The target is a DUF1934 domain-containing protein from Paenibacillus, and the sequence used here may be just one domain of it. The binding site is built mostly from strands, with a short helical stretch and neighboring loops, and it mixes hydrophobic, aromatic and charged side chains.

Target sequence: MHKPEAAPAPRPPVKVAVTVESRGGGQRTAYRTQGDWYDKGDRSFIRYAEPAKEYGRTTTIVNIGPASVKILRQGDIRSDMTFVQGELRIGYYETAQGRMELAVRTRSVRDTWSSARTGSAARVRRGAVELAYDLEVAGERAGTYHVKLTIQEELSS

The binder is a nanobody of 121 residues, with this starting sequence: EVQLVESGGGLVQAGGSLRLSCAASGRTSGLFDIGWFRQAPGKERTFVARITSDGRYTYYADSVKGRFTISRDNAKNTVYLQMNSLKPEDTAIYYCAAGIEPIGEIAYPYWGQGTQVTVSS

The predicted pose of the binder on its target:
Amino acid sequence: MHKPEAAPAPRPPVKVAVTVESRGGGQRTAYRTQGDWYDKGDRSFIRYAEPAKEYGRTTTIVNIGPASVKILRQGDIRSDMTFVQGELRIGYYETAQGRMELAVRTRSVRDTWSSARTGSAARVRRGAVELAYDLEVAGERAGTYHVKLTIQEELSS
Amino acid sequence: EVQLVESGGGLVQAGGSLRLSCAASGRTSGLFDIGWFRQAPGKERTFVARITSDGRYTYYADSVKGRFTISRDNAKNTVYLQMNSLKPEDTAIYYCAAGIEPIGEIAYPYWGQGTQVTVSS
């Protein structure tokens, strides 16, 4: 007797190029890396290894939902920041040297999603998350920051 | 609360050396990365060097690589900037700042008052 089939294997994540741009305090930075996009319909998770050496073995997970974004770091640097439009949310930043409270007051949070042709015919999915927030570190105002995280699907060959 | 006090600035001839100190105080001062910035007259403040809170990683602006060395003595809560082969272009007020990197860049909630470095030709 033939069983119809085994349960489908879990869908692999989409490979993406990840760009993180930040400005605040008179500074502007950007970096680019590769990551995985787990598209759950009304929620997306972006997972990538932090590229800078001082992060050691640290993975960042960006959880993008309807009206909220959470950015979690796991590994040698541990942190938790939650962004909800117009709200103050308490998180943390922790290293081997110790732990500090973060106070995040979100001014705006938005995400945009699209697909577009690349070259002659291939369609490439893209997403962006834009955050503007005020930050306090261990009770002291650090400033206002703007972050844009952009993902772009990488088509395999 | 963290307080930062710079010292070691002064007048020096081109080609000479100075060592700046950034003394940090406060309960959580050892948890922060320390950066040095400088501001020349009529210019915006620019990055010079940074050392991580544990002292393992250092970063330098291209204009100072090979000439400046940042170091840290956590037992004394002090960060040093050794400046060698000084040029008149290095003339500026030098500030230290304490920060962490929440997302994509270092956030610096604490700044010192600055120390003047003048390099004569």

Residues are numbered sequentially along each chain, not by an antibody scheme. All structures here are models, so read every effect on binding as computed rather than measured. Each variant is compared with the parent sequence, the best design up to that point.

The CDR3 swaps I100W/E101N are expected to hurt. Trp100 keeps the isoleucine's contacts with target Tyr93, Met100 and Val137 and also reaches target Leu102 and Leu135. Asn101 preserves the hydrogen bonds to target Tyr55 and Arg73 while removing a negative charge near target Glu54. Both changes look favorable, so the contacts do not explain the loss, and the parent stays.

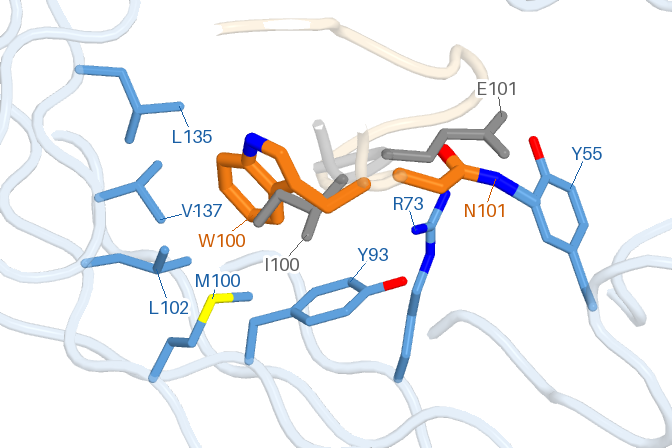
I100W/E101N near target Tyr55, Arg73, Tyr93 and Met100, with old side chains in gray, new ones in orange and target residues in blue. Each close-up shows one of several predicted models, with close polar atoms joined by dashes; the text follows the consensus of the predictions, so the two can differ.

With R50K/P102Y/Y110H, the model predicts little change. Lys50 in CDR2 retains the salt bridge to target Glu54, and His110 in CDR3 still lies against target Glu140. Tyr102 trades the proline's contacts with target Arg73, Met81 and Leu135 for target Leu102 and Tyr133. These exchanges may roughly cancel, and none is kept.

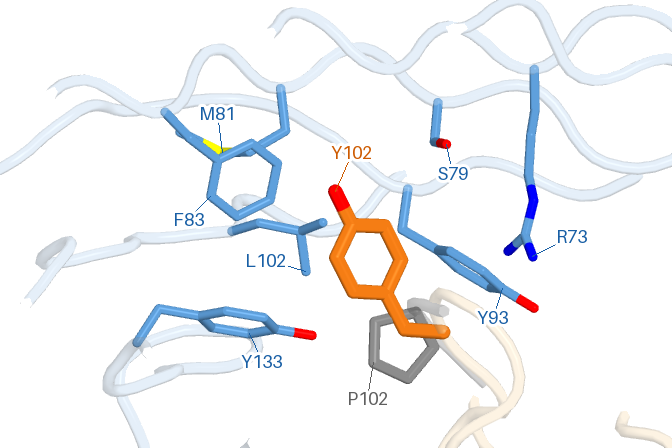
P102Y with target Arg73, Met81, Leu102 and Tyr133.

Y59R, in CDR2, leaves predicted binding about where it was. The tyrosine's hydrogen bond to target Glu54 becomes a salt bridge, while binder Glu101 loses its hydrogen bond to target Tyr55. A charge pair need not improve on a neutral bond, since charges are costly to strip of water. The parent keeps Tyr59.

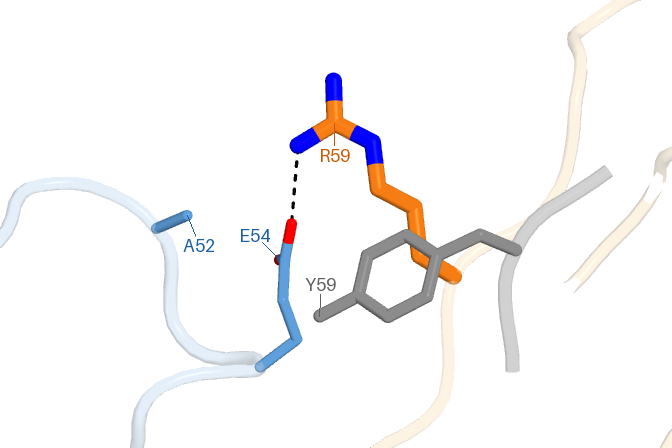
Y59R with target Ala52 and Glu54.

P102E makes the nanobody far less likely to bind, by the model. No reliable arrangement of the complex emerges, so there are no new contacts to inspect. The CDR3 proline rests against target Met81 and Leu135, and a carboxylate is probably a poor match for such oily surroundings. The swap is dropped.

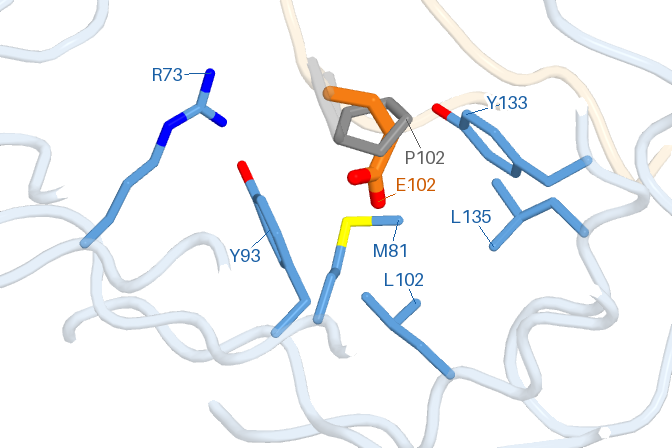
P102E with target Arg73, Met81 and Leu135.

In CDR2, Y57D/Y59H is expected to hurt and is not kept. The parent's Tyr57 hydrogen-bonds to the backbone of target Lys53, its Tyr59 bonds to target Glu54, and both rings lean on that short helix. The variant cannot be placed with confidence. Losing the rings, or bringing an acid near target Glu54, could be responsible.

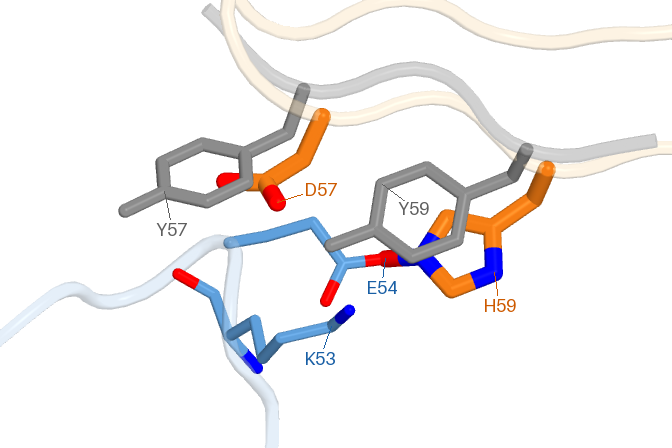
Y57D/Y59H with target Lys53 and Glu54.

P102I is expected to help greatly. Isoleucine gives up the proline's contacts with target Arg73, Met81 and Leu135 and settles against target Tyr145. CDR2 adjusts its hold on the helix, and binder Glu101 now meets target Ile77. A branched hydrocarbon suits an aromatic neighbor, and removing the proline ring may let CDR3 seat itself better. This variant becomes the parent sequence.

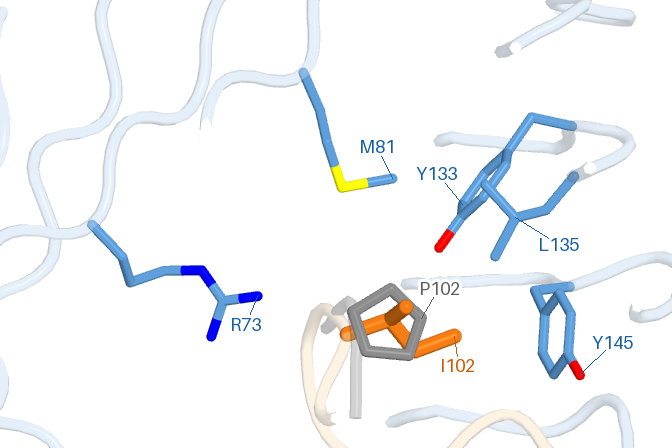
P102I with target Met81, Leu135 and Tyr145.

The Y57T/I102Q variant is less likely to bind, by the model. In CDR2, Thr57 touches target Lys53 where the tyrosine touched target Gly56. Gln102 stays beside target Tyr145, adds Leu135, and hydrogen-bonds to target Tyr133 and Arg73. Those bonds may not repay burying a polar amide, though the lost tyrosine could matter as much. Ile102 and Tyr57 remain.

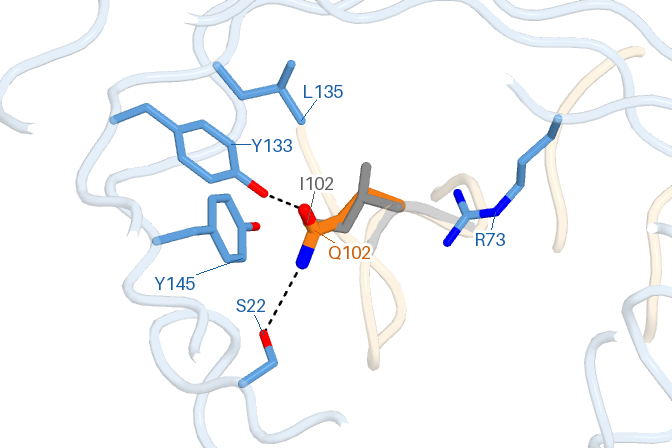
I102Q with target Arg73, Tyr133, Leu135 and Tyr145.

Together, the CDR3 swaps I103P/E105Q/Y110F are expected to help. Pro103 holds target Ile71 and Met81 but loses Phe83, Val147 and the backbone bond to target Ser22. Gln105 keeps the glutamate's hydrogen bond to target Ser22 and now bonds to target Gly24 and Tyr55, in place of Arg23. Phe110 sits against target Glu140 as the tyrosine did. A stiffer loop or the removal of a partly buried charge might explain the gain, but no swap is isolated. All three are carried forward.

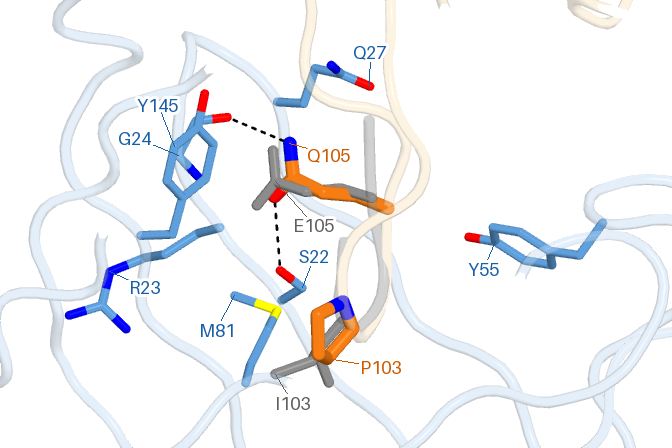
E105Q/I103P with target Ser22, Gly24, Tyr55 and Met81.

S53D/I102W/I106D is expected to hurt badly. Asp53 in CDR2 retains the serine's hydrogen bond to target Thr95. Trp102 leaves target Tyr145 for target Met81, Leu102, Tyr133 and Leu135. Asp106 in CDR3 loses the isoleucine's backbone bond to target Gln27 and its contact with target Tyr55. The large ring or the added acids may outweigh the extra packing, and the parent is unchanged.

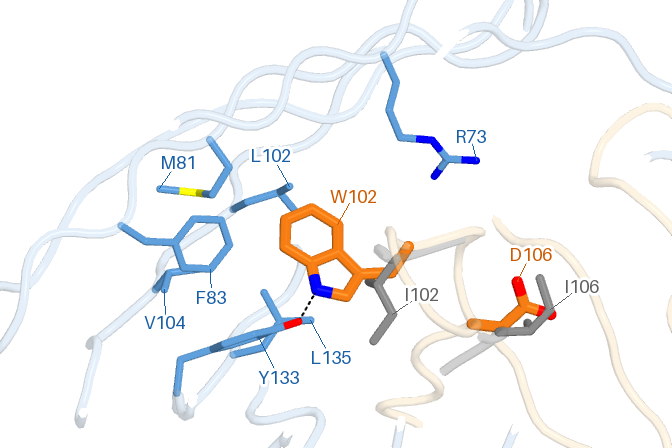
I102W/I106D with target Met81, Leu102, Tyr133 and Leu135.

For E101P, in CDR3, the prediction hardly moves. Proline forfeits the glutamate's salt bridge to target Arg73 and its backbone bond to target Tyr93, but nestles among target Tyr55, Ile77 and Tyr93. Nonpolar contact seems able to stand in for the polar links. With nothing gained, Glu101 stays.

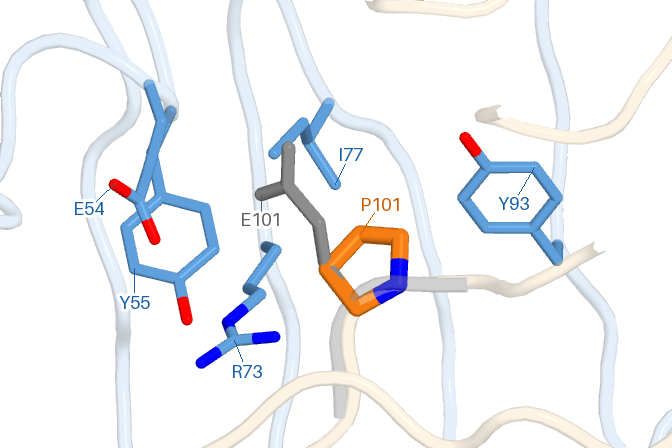
E101P with target Tyr55, Arg73, Ile77 and Tyr93.

The model finds S53Q/P109I more likely to bind. Gln53 in CDR2 rests against target Thr95, where the serine made a hydrogen bond. Ile109 in CDR3 keeps the proline's contact with target Ala142 and extends to target Val137, and binder Gln105 gains a bond to the backbone of target Arg23. Better cover of the hydrophobic valine is a plausible cause, although the swaps are not tested separately. Both join the parent sequence.

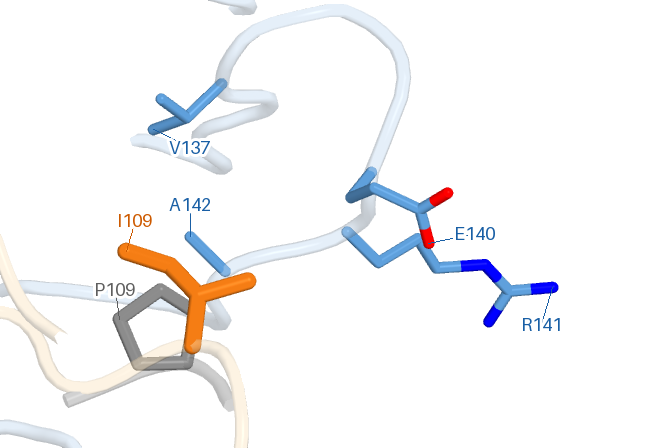
P109I with target Val137, Glu140 and Ala142.

L31F/R56F/I100Y is far less likely to bind, by the model, and is discarded. In the parent, Leu31 of CDR1 lies along target Thr95, Gln97, Gly98 and Met100, Arg56 of CDR2 pairs with target Asp76, and binder Ile100 meets target Tyr93 and Val137. The variant yields no trustworthy structure of the complex. The aromatic rings may be too bulky for these spaces, but the blame cannot be assigned.

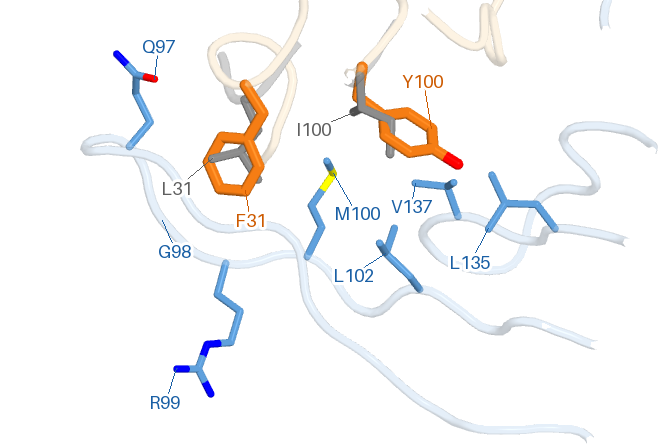
L31F/I100Y with target Gln97, Gly98, Met100 and Val137.

Y57L/I106A/I109W is expected to hurt a great deal. Leu57 cannot make the hydrogen bonds that the parent's tyrosine now forms with target Arg57 and Asp76. Ala106 loses the backbone bond to target Gln27, and Trp109 reaches only the same target Val137 and Ala142 as isoleucine. The variant seems to shed polar anchors for little return, so the parent stands.

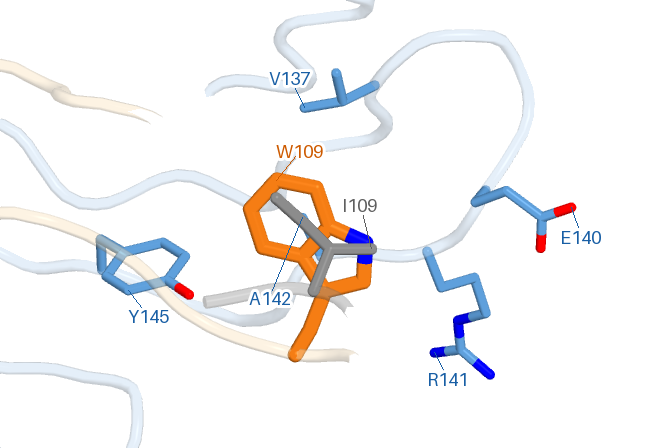
I109W with target Val137, Ala142 and Tyr145.

On its own, G104Y in CDR3 is expected to hurt. The glycine's backbone hydrogen-bonds to target Thr29 and Tyr55. Tyrosine reaches target Val20, Tyr31, Tyr48 and Val147, but the Thr29 bond disappears and binder Gln105 no longer lies snugly against target Ser22. The loop probably depends on glycine's small size or backbone freedom, and Gly104 is retained.

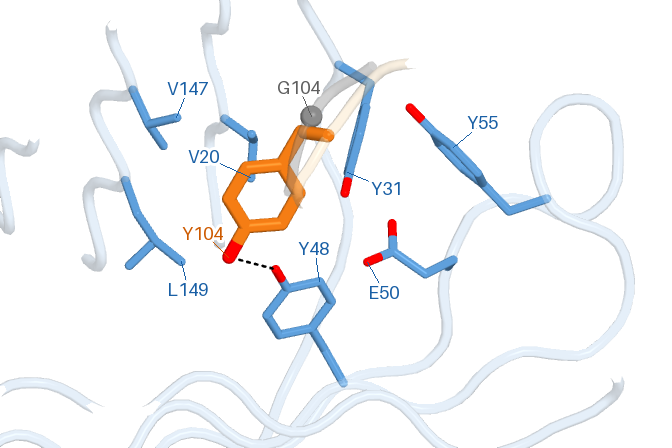
G104Y with target Val20, Tyr31, Tyr48 and Val147.

R56K, in CDR2, is expected to neither help nor hurt. The arginine forms a salt bridge with target Asp76 but also sits near the positive target Arg57. Lysine only grazes Asp76, so the attraction and the repulsion fade together, which may explain the tie. The parent keeps its arginine.

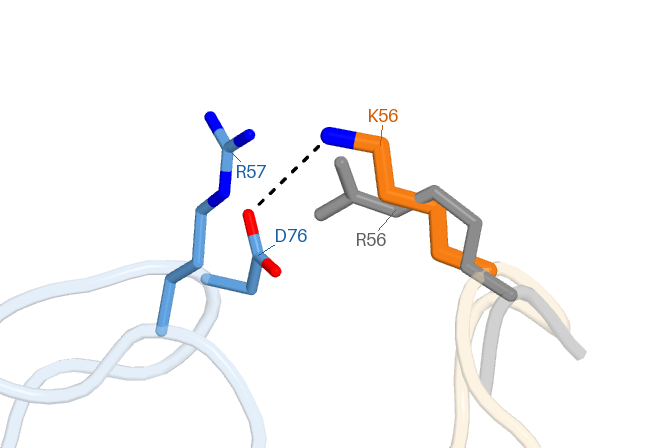
R56K with target Arg57 and Asp76.

With P103L/G104M/Y108H in CDR3, binding becomes much less likely, by the model. Leu103 exchanges target Met81 for Tyr133 and Val147 and restores a backbone bond to target Ser22. Met104 touches target Tyr31 but loses the bond to target Tyr55, and His108 largely withdraws from target Gln27. Replacing neighboring proline and glycine residues may reshape the loop, in line with the cost of G104Y. None of the swaps is kept.

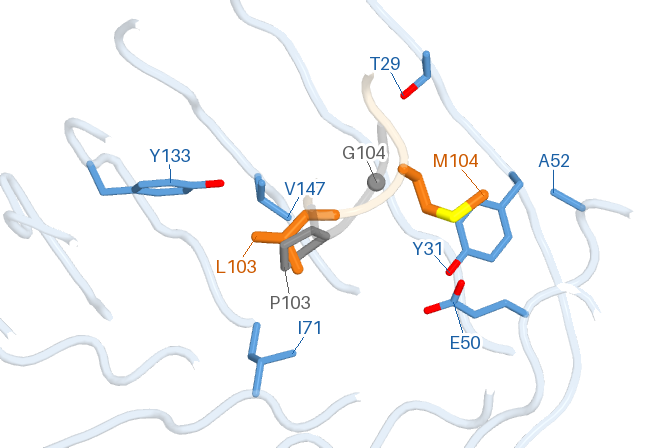
P103L/G104M with target Thr29, Tyr31, Ile71 and Tyr133.

The CDR3 swap A107Y is expected to hurt severely. Alanine and tyrosine both contact target Tyr145, so the ring brings no new partner. Farther away, binder Thr28 loses target Met100 and binder Tyr57 loses target Gly56. The likely reading is that there is room here for little more than a methyl group, and extra bulk nudges the other loops. Ala107 stays.

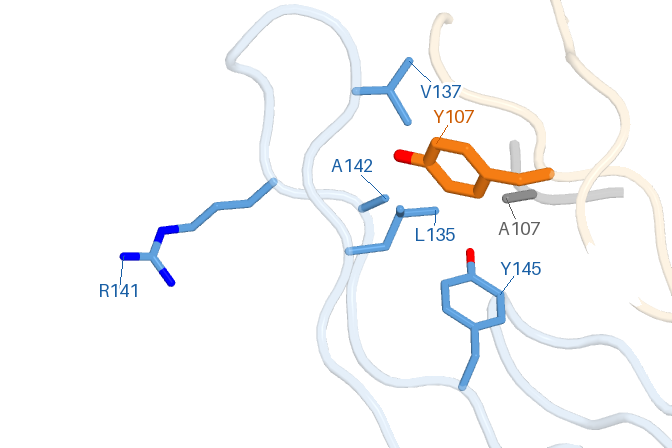
A107Y with target Val137, Ala142 and Tyr145.

F32H/G104N is far less likely to bind, by the model. The nanobody shifts on the target, and His32 in CDR1 meets target Glu54 and Tyr55, whereas the phenylalanine covered target Met100 and Val137. Asn104 gains contacts with target Val20, Ser22 and Tyr31 but loses the bond to target Tyr55. Either the more polar ring or the loss of glycine could drive the shift, and the variant is set aside.

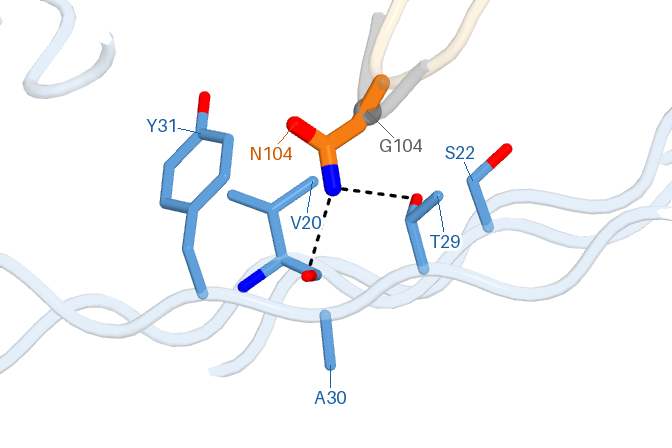
G104N with target Val20, Ser22, Thr29 and Tyr31.

The best design overall carries S53Q/P102I/I103P/E105Q/P109I/Y110F. By the model, it is far more likely to bind than the starting nanobody, and its interface is predicted with confidence.

Final sequence: EVQLVESGGGLVQAGGSLRLSCAASGRTSGLFDIGWFRQAPGKERTFVARITQDGRYTYYADSVKGRFTISRDNAKNTVYLQMNSLKPEDTAIYYCAAGIEIPGQIAYIFWGQGTQVTVSS

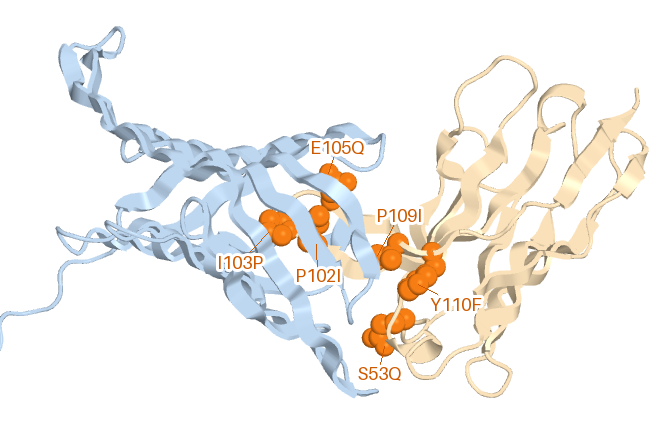
The whole final complex, with the target in pale blue, the binder in pale orange and the side chains that differ from the start as orange spheres.

The predictions favor a binder whose CDR3 fits closely along the target's strands. The clearest preferences, each from a single swap, are isoleucine at binder position 102, glycine at 104 and alanine at 107. Ile102 and Ala107 both meet target Tyr145, while Gly104 bonds through its backbone to target Thr29 and Tyr55. Support for binder Pro103 against target Ile71 and Met81, neutral Gln105 at target Ser22, and Ile109 over target Val137 comes only from combined swaps.

Around this core, the favored design covers target Tyr93, Met100 and Val137 with the binder's hydrophobic Leu31, Phe32 and Ile100. It also keeps binder Tyr57 for hydrogen bonds to target Arg57 and Asp76, and binder Ile106 beside target Gln27. The salt bridges tried at binder positions 56, 59 and 101 appear optional.

The predictions argue against an acid at binder position 102, bulk at 107 and any of the side chains tried at 104. Larger residues often touch more of this target while lowering predicted binding, so choose side chains that fit the available space and leave the loop's backbone bonds to the target in place.